The starting design is a 72-residue minibinder that lays its first strand alongside a strand of its target, capsule biosynthesis phosphatase, and rests its first helix against a neighbouring target helix.

Target sequence: MINMERSIVLDIDGTLCPIRRRDETYDDLKPYPEIIEKLAEYRSMGFYVILYTARNMKTHQGNMGLIMARTAKQLIHWLDKHEVPYDELFFGKPWPGKGGFYVDDKAIRPDEFLGKSYEEILKIVGKDE

Starting binder: GNSGYDGMQVAFHRSRKTGKFTVRLAGYEKVKDPEDFKYLLEFLLDMKDDIAPKNYKRVLKLVKRLYEEALQ

The predicted pose of the binder on its target:
Amino acid sequence: MINMERSIVLDIDGTLCPIRRRDETYDDLKPYPEIIEKLAEYRSMGFYVILYTARNMKTHQGNMGLIMARTAKQLIHWLDKHEVPYDELFFGKPWPGKGGFYVDDKAIRPDEFLGKSYEEILKIVGKDE
Amino acid sequence: GNSGYDGMQVAFHRSRKTGKFTVRLAGYEKVKDPEDFKYLLEFLLDMKDDIAPKNYKRVLKLVKRLYEEALQ
């Protein structure tokens, strides 16, 4: 049973898979098996898995039509090819730029996701609960 | 506002039962460039077989309307 109060929102580039190098295509990328295993584990516990990406937001200057036409089908096929467990794929994540970063009280690093139990993660992100 | 950057988002919910997508749009009211919706129509036509039929009809109708409004 999907629990909407228990979601994972996971980035793709640099989290699920490496950041694409200039001499690679996105189809060349391979997802990290450890991340896939963790996603599958959480999903089996009833978590809703959202993949949320800024892929090609810079390239297309945030033009969502171009991102859909040029990026979305390839990404969906890649996710299927690698059997990535997810319930939702969400485009339009703002890209903060080369010198920018995200700040969020609900966020952890990929190594924390891999190395910590659910209870340990809740202590980090659930401090007001 | 800025076309494309004005916060339009697209979400694809994948049915665990059928494997088909339900597509949702948000933040499209600030998008003024008709080419943005033209590319989105191209995408929808390309993905027709992957989208749940009732959702496809609704989203296609919405995007066609947004495209026509943007041309005015």

Binder residues V10, F12 and R14 form backbone hydrogen bonds with target F91, L89 and D87, respectively. Binder F12 and F43 meet a hydrophobic patch around target M68, while R14 forms a salt bridge with target D80. Each step makes one or more swaps in the parent, the best binder so far. All structures and outcomes here are computed, with no assay behind them.

## Step 1: H13K

Binder H13, in the first strand, hydrogen-bonds to target Y48 and the backbone of D87. Should H13K count as a predicted gain in binding?

No, it is neutral, and the parent stays. Lysine only grazes target Y48, D87 and E88, which suggests that the histidine's hydrogen bonds are dispensable.

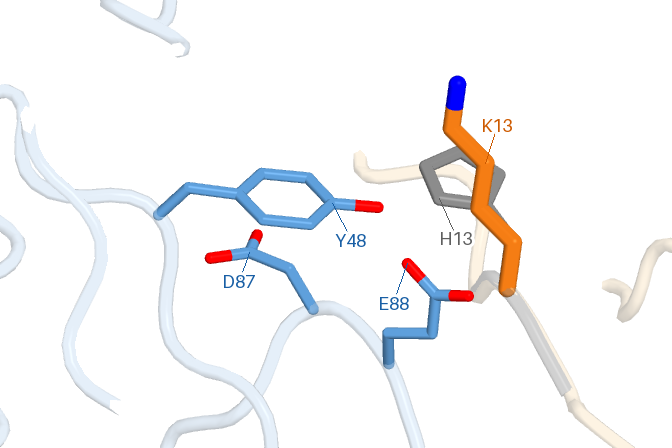
H13K, with the old side chain in gray, the new one in orange, and target Y48, D87 and E88 in blue. These views use one predicted model apiece and draw its polar contacts as dashes; the description keeps to bonds found in a majority of the models.

## Step 2: R14K+F43Y

Binder R14 engages target D80 and Y86, while F43 lies against target M68 and A72. Does R14K+F43Y give better predicted affinity than the parent has?

No, poorer, so both swaps are dropped. Lysine keeps the salt bridge but loses the hydrogen bond to Y86, and tyrosine brings a hydroxyl to a hydrophobic patch. Either could be responsible.

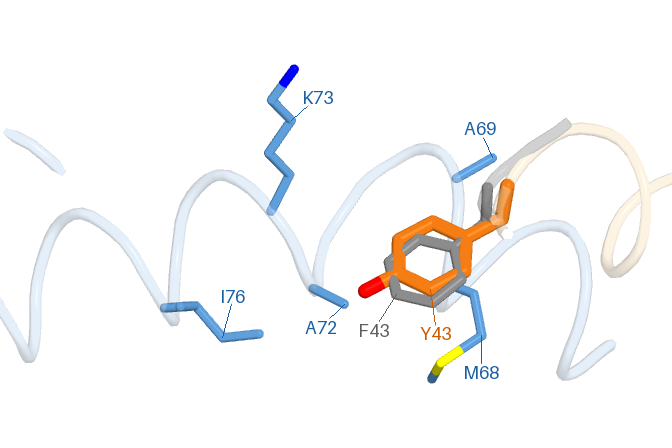
F43Y beside target M68, A69 and A72.

## Step 3: L40Q

L40, in the binder's first helix, touches target M68. If you need a binder at least as good as the parent, is L40Q predicted to clear that bar?

Yes, it matches the parent, though ties are not carried forward. Glutamine still reaches M68, so this position seems to tolerate some polarity.

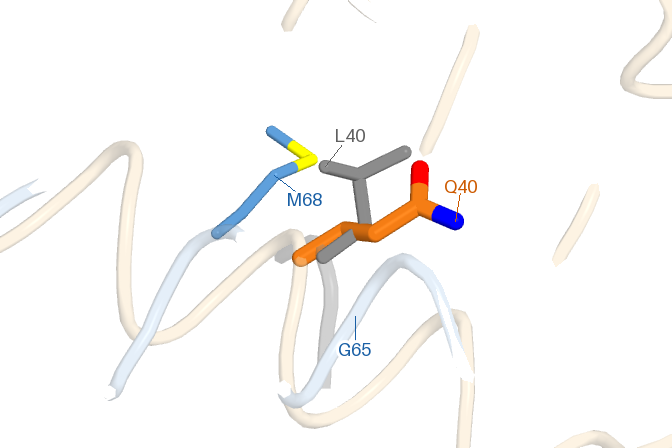
L40Q with target G65 and M68.

## Step 4: M8I

Binder M8 sits in a loop against target M64. What does M8I do to predicted affinity?

It leaves it about the same, and methionine stays. Isoleucine also covers M64, so either hydrophobic side chain appears to serve.

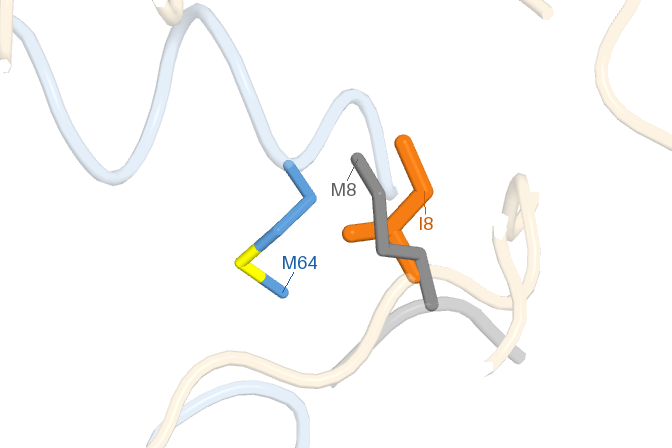
M8I next to target M64.

## Step 5: R16W+F21W

Binder loop residue R16 touches target I2 and R43 and forms a salt bridge with D87. F21, in the binder's second strand, meets target I76 and Y86. Is R16W+F21W a gain-of-binding variant in the prediction?

No, it loses predicted binding and is set aside. W16 finds no lasting contact, while W21 keeps the phenylalanine's partners. Several first-strand contacts disappear, perhaps through crowding, but this step cannot separate the swaps.

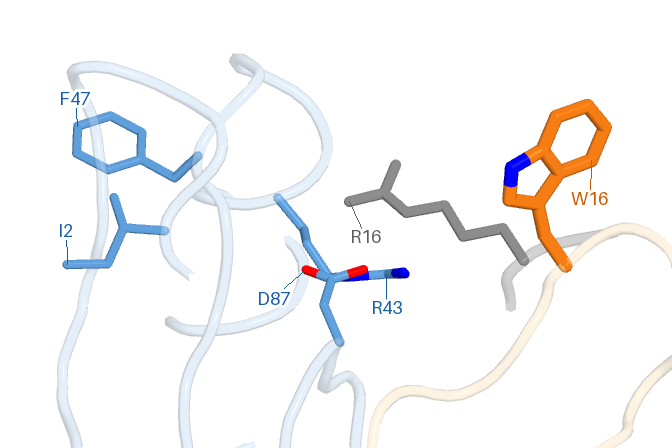
R16W with target I2, R43 and D87.

## Step 6: R16L

Binder R16 pairs with target D87 but also lies near the positive charge of target R43. Does R16L improve on the parent's computed affinity?

No, the two are about equal, and arginine stays. Leucine makes no steady contact, so the lost attraction and repulsion may roughly cancel. This also hints that F21W contributes to the loss in step 5.

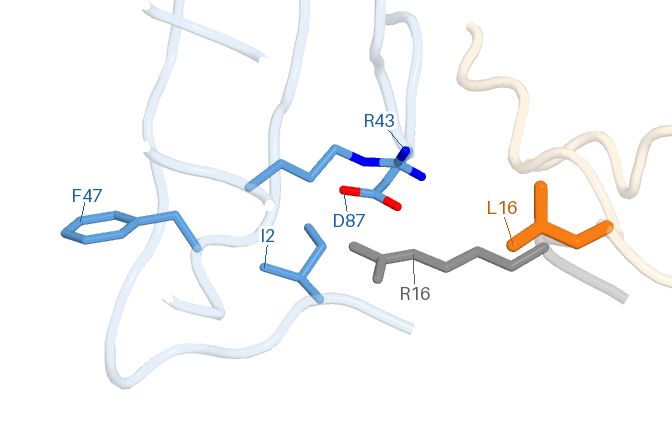
R16L with target I2, R43 and D87.

## Step 7: R16K+Y39E

Binder R16 lies by target I2, R43 and D87, while binder Y39, in the first helix, covers target G65, L66 and A69. Is R16K+Y39E expected to bind at least as well as the parent?

Yes, it matches the parent without replacing it. Lysine gives up the salt bridge and glutamate still touches G65 and L66, suggesting that neither original side chain is essential.

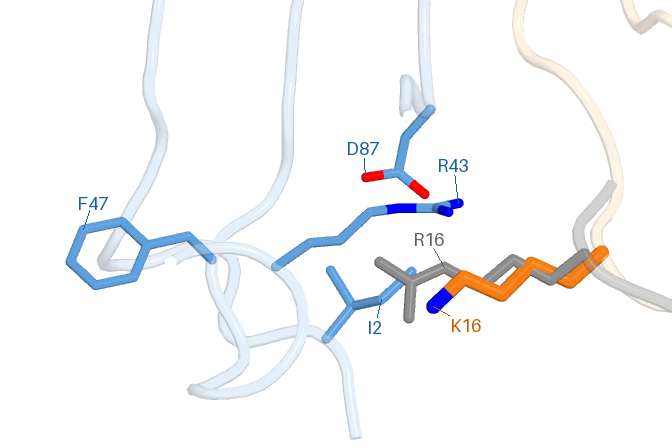
R16K with target I2, R43 and D87.

## Step 8: F12L

Binder F12 points from the paired strand toward target M68, I76, L89 and F91. How does F12L affect predicted affinity?

It raises it greatly, and this variant becomes the parent. Leucine lets go of I76 but keeps the other partners and the backbone bond, while binder F43 gains contact with target A69. A smaller hydrophobic side chain may let strand and helix settle more comfortably onto the target.

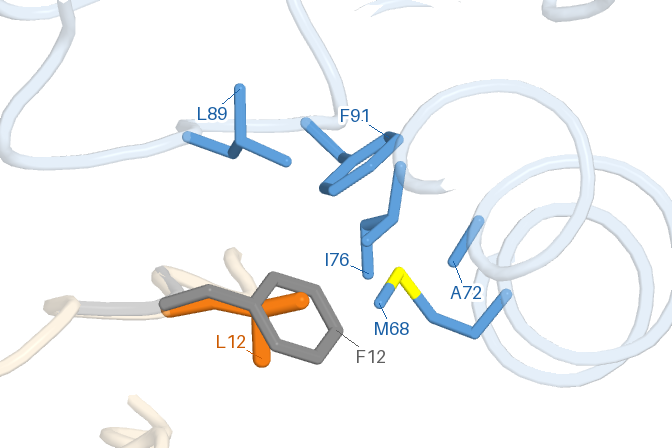
F12L among target M68, I76, L89 and F91.

## Step 9: D36T

D36, in the binder's first helix, hydrogen-bonds to the backbone of target G65. Should D36T be considered a predicted gain in binding?

Yes, it gains, and joins F12L in the parent. Threonine bonds to target N63 instead. Aspartate also reaches N63 in step 4 without benefit, so shedding the negative charge may matter more than changing partners.

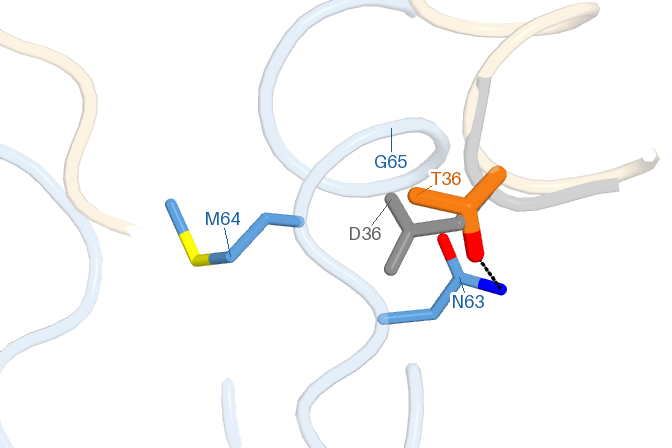
D36T beside target N63, M64 and G65.

## Step 10: V10I

Binder V10 touches target M64 and M68 and pairs its backbone with F91. Does V10I give better modelled affinity than the parent has?

No, about equal, so valine stays. Isoleucine keeps the same partners, and its extra carbon apparently adds little.

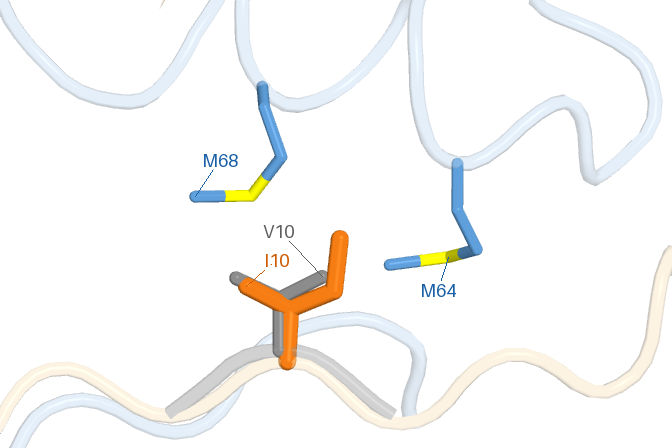
V10I against target M64 and M68.

## Step 11: L12S+Y39L

Binder L12 nestles against target M68 and F91, and binder Y39 against target G65 and L66. With the parent as the bar, is L12S+Y39L predicted to clear it?

No, it falls far short and is dropped. L39 still meets the target helix, but S12 retains only its backbone bond. Lost hydrophobic packing at position 12 is the likelier cause, though the swaps are not tested separately.

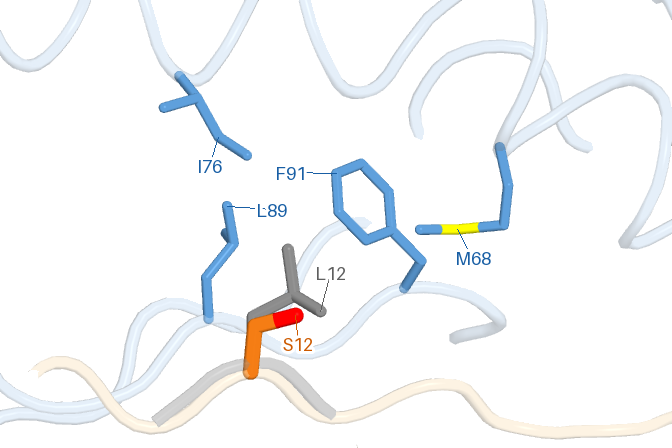
L12S among target M68, L89 and F91.

## Step 12: R14Y

Binder R14 holds target D80 and Y86 with its side chain and D87 with its backbone. What happens to predicted affinity with R14Y?

It drops sharply, and arginine stays. The binder is modelled in a different pose, with Y14 against target I76 and L89 and its backbone paired with L89. Arginine's salt bridge may help hold the strands in register.

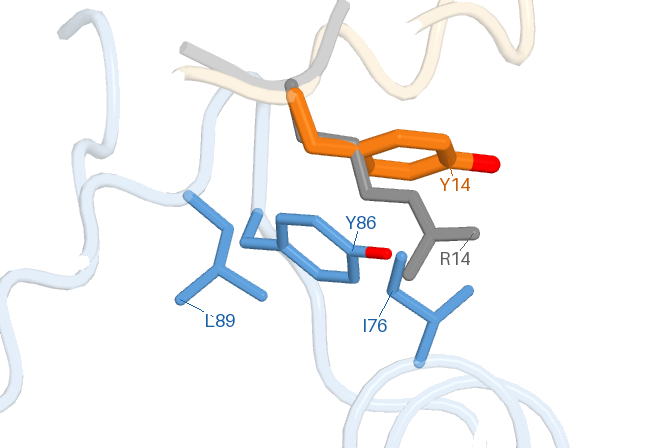
R14Y with target I76, Y86 and L89, the old binder laid onto the new pose.

## Step 13: Y5W

Binder loop residue Y5 touches target M57 and G62 and hydrogen-bonds to the backbone of G92. Does Y5W qualify as a computed gain in binding?

No, it is neutral, and tyrosine stays. Tryptophan loses the hydrogen bond but spreads onto target M64 and P94, possibly an even trade.

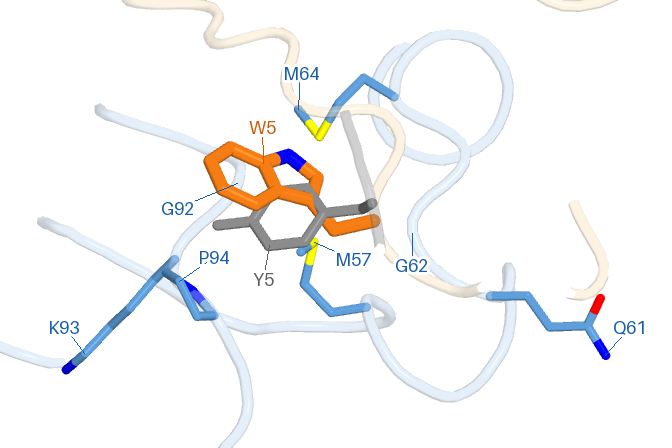
Y5W with target M57, G62, M64 and P94.

## Step 14: Q9E+H13R

In the binder's first strand, Q9 rests on target F90 and H13 bonds to target Y48 and D87. Is predicted affinity better with Q9E+H13R than with the parent?

No, it is about equal, and neither swap is kept. Glutamate only brushes the target, while arginine lies against target E88. Both positions seem forgiving.

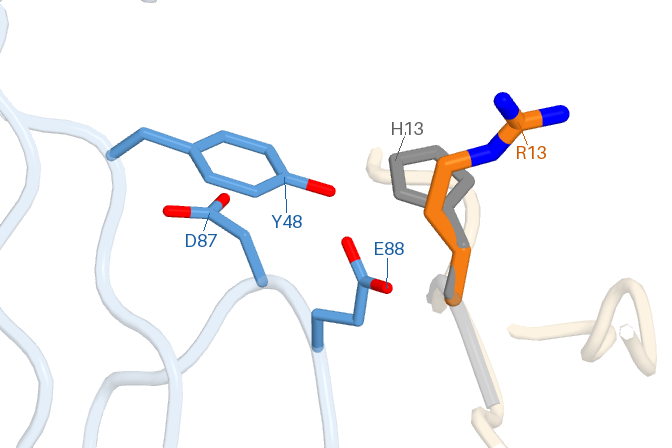
H13R with target Y48, D87 and E88.

## Step 15: L12R

Binder L12 occupies the space by target M68 and F91. Is L12R expected to bind at least as well as the parent?

No, it falls far below that mark, and leucine stays. Arginine abandons those residues for target I76 and Y86, bonding to Y86 while binder R14 loses its own bond there. The hydrophobic site probably suits a long, charged side chain poorly.

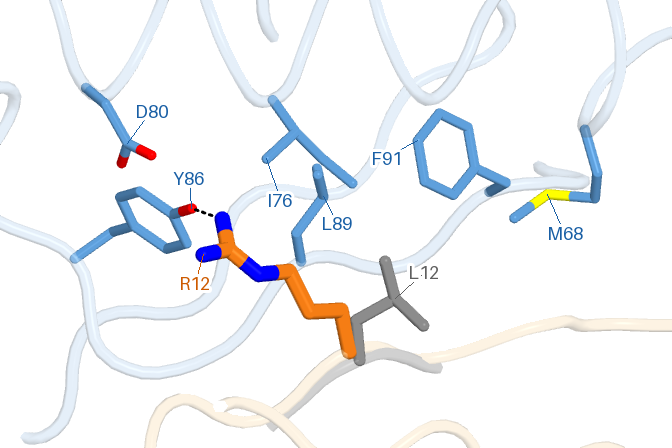
L12R among target M68, I76, Y86 and F91.

## Step 16: H13D

Binder H13 still bonds to target Y48 and the D87 backbone. What does H13D do to modelled affinity?

It leaves it essentially alone, and the parent stands. Aspartate loses those bonds and sits near the like charge of target E88, again suggesting that polar contacts here count for little.

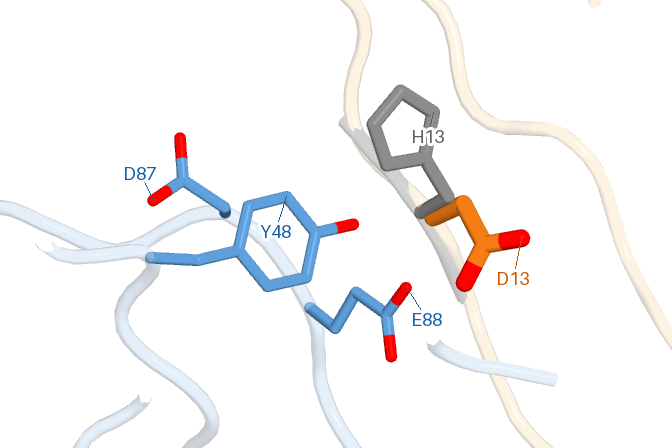
H13D with target Y48, D87 and E88.

## Step 17: H13I+A26I

Binder H13 leans on target Y48, whereas A26, in the binder's second strand, has no steady partner on the target. Should H13I+A26I be considered a predicted gain in binding?

Yes, it gains, and both swaps enter the parent. I13 lies along target E88 and I26 reaches target F90. Binder Q9 gains a bond to the target's G92 backbone, while binder R24 loses its salt bridge with E88. Isoleucine suits strands and may improve packing here, but neither swap can take the credit alone.

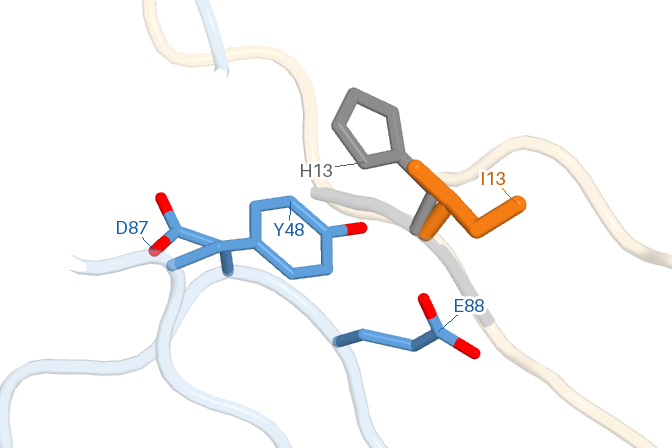
H13I with target Y48, D87 and E88.

## Step 18: T36N+V63A

Binder T36 hydrogen-bonds to target N63, while V63, in the binder's second helix, makes no lasting target contact. Does T36N+V63A beat the parent's predicted affinity?

No, it is about equal and is not kept. Asparagine touches N63 and bonds to the target's G65 backbone, and the alanine stays off the interface. The starting aspartate makes that same bond, which supports the idea that position 36 prefers to be uncharged.

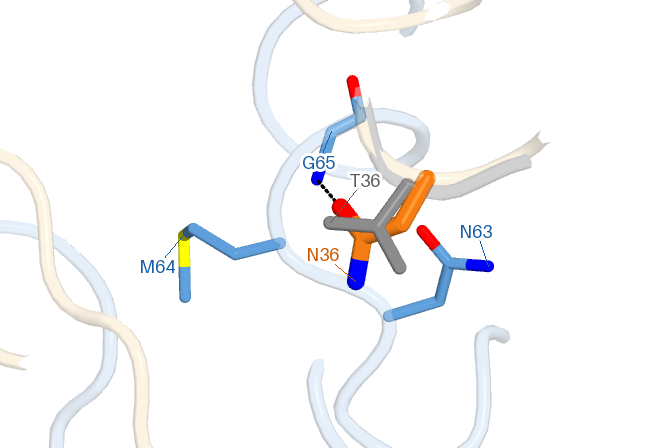
T36N beside target N63, M64 and G65.

## Step 19: D6Y

Binder loop residue D6 only skims target G62, N63 and M64. Is D6Y predicted to hold up against the parent?

Yes, it matches the parent, which stays. Tyrosine finds no regular partner, so this side chain probably contributes little.

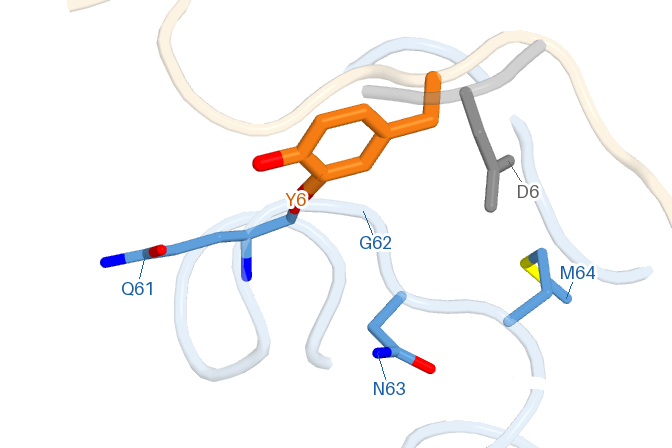
D6Y near target G62, N63 and M64.

## What the predictions favor

The best design carries F12L+H13I+A26I+D36T. Its interface is confidently modelled, and it is predicted to bind far better than the start.

Final binder: GNSGYDGMQVALIRSRKTGKFTVRLIGYEKVKDPETFKYLLEFLLDMKDDIAPKNYKRVLKLVKRLYEEALQ

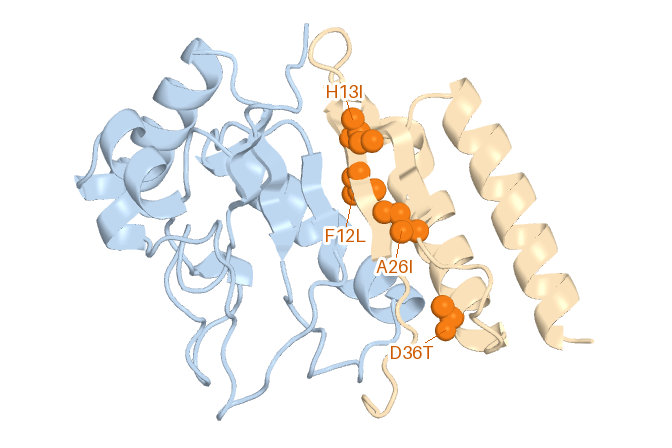
The whole final complex, with the target in pale blue, the binder in pale orange and side chains that differ from the start as orange spheres.

The predictions favor a binder strand that pairs with target D87, L89 and F91, beside a helix that covers the patch around target M68. The clearest preference is at binder position 12, where leucine, a medium-sized hydrophobic residue, does far better than phenylalanine or arginine. Position 14 favors arginine, which reaches both target D80 and Y86. Position 36 appears to want a small, uncharged polar residue near target N63, and isoleucines at 13 and 26 help as a pair, against target E88 and F90.

Binder positions 5, 6, 8, 10, 16 and 40 accept the single swaps tried with little predicted change. The predictions argue most clearly against arginine at 12 and tyrosine at 14. They also disfavor L12S+Y39L strongly, and R14K+F43Y and R16W+F21W less so, making it prudent to keep position 12 hydrophobic and to retain phenylalanine at 21 and 43.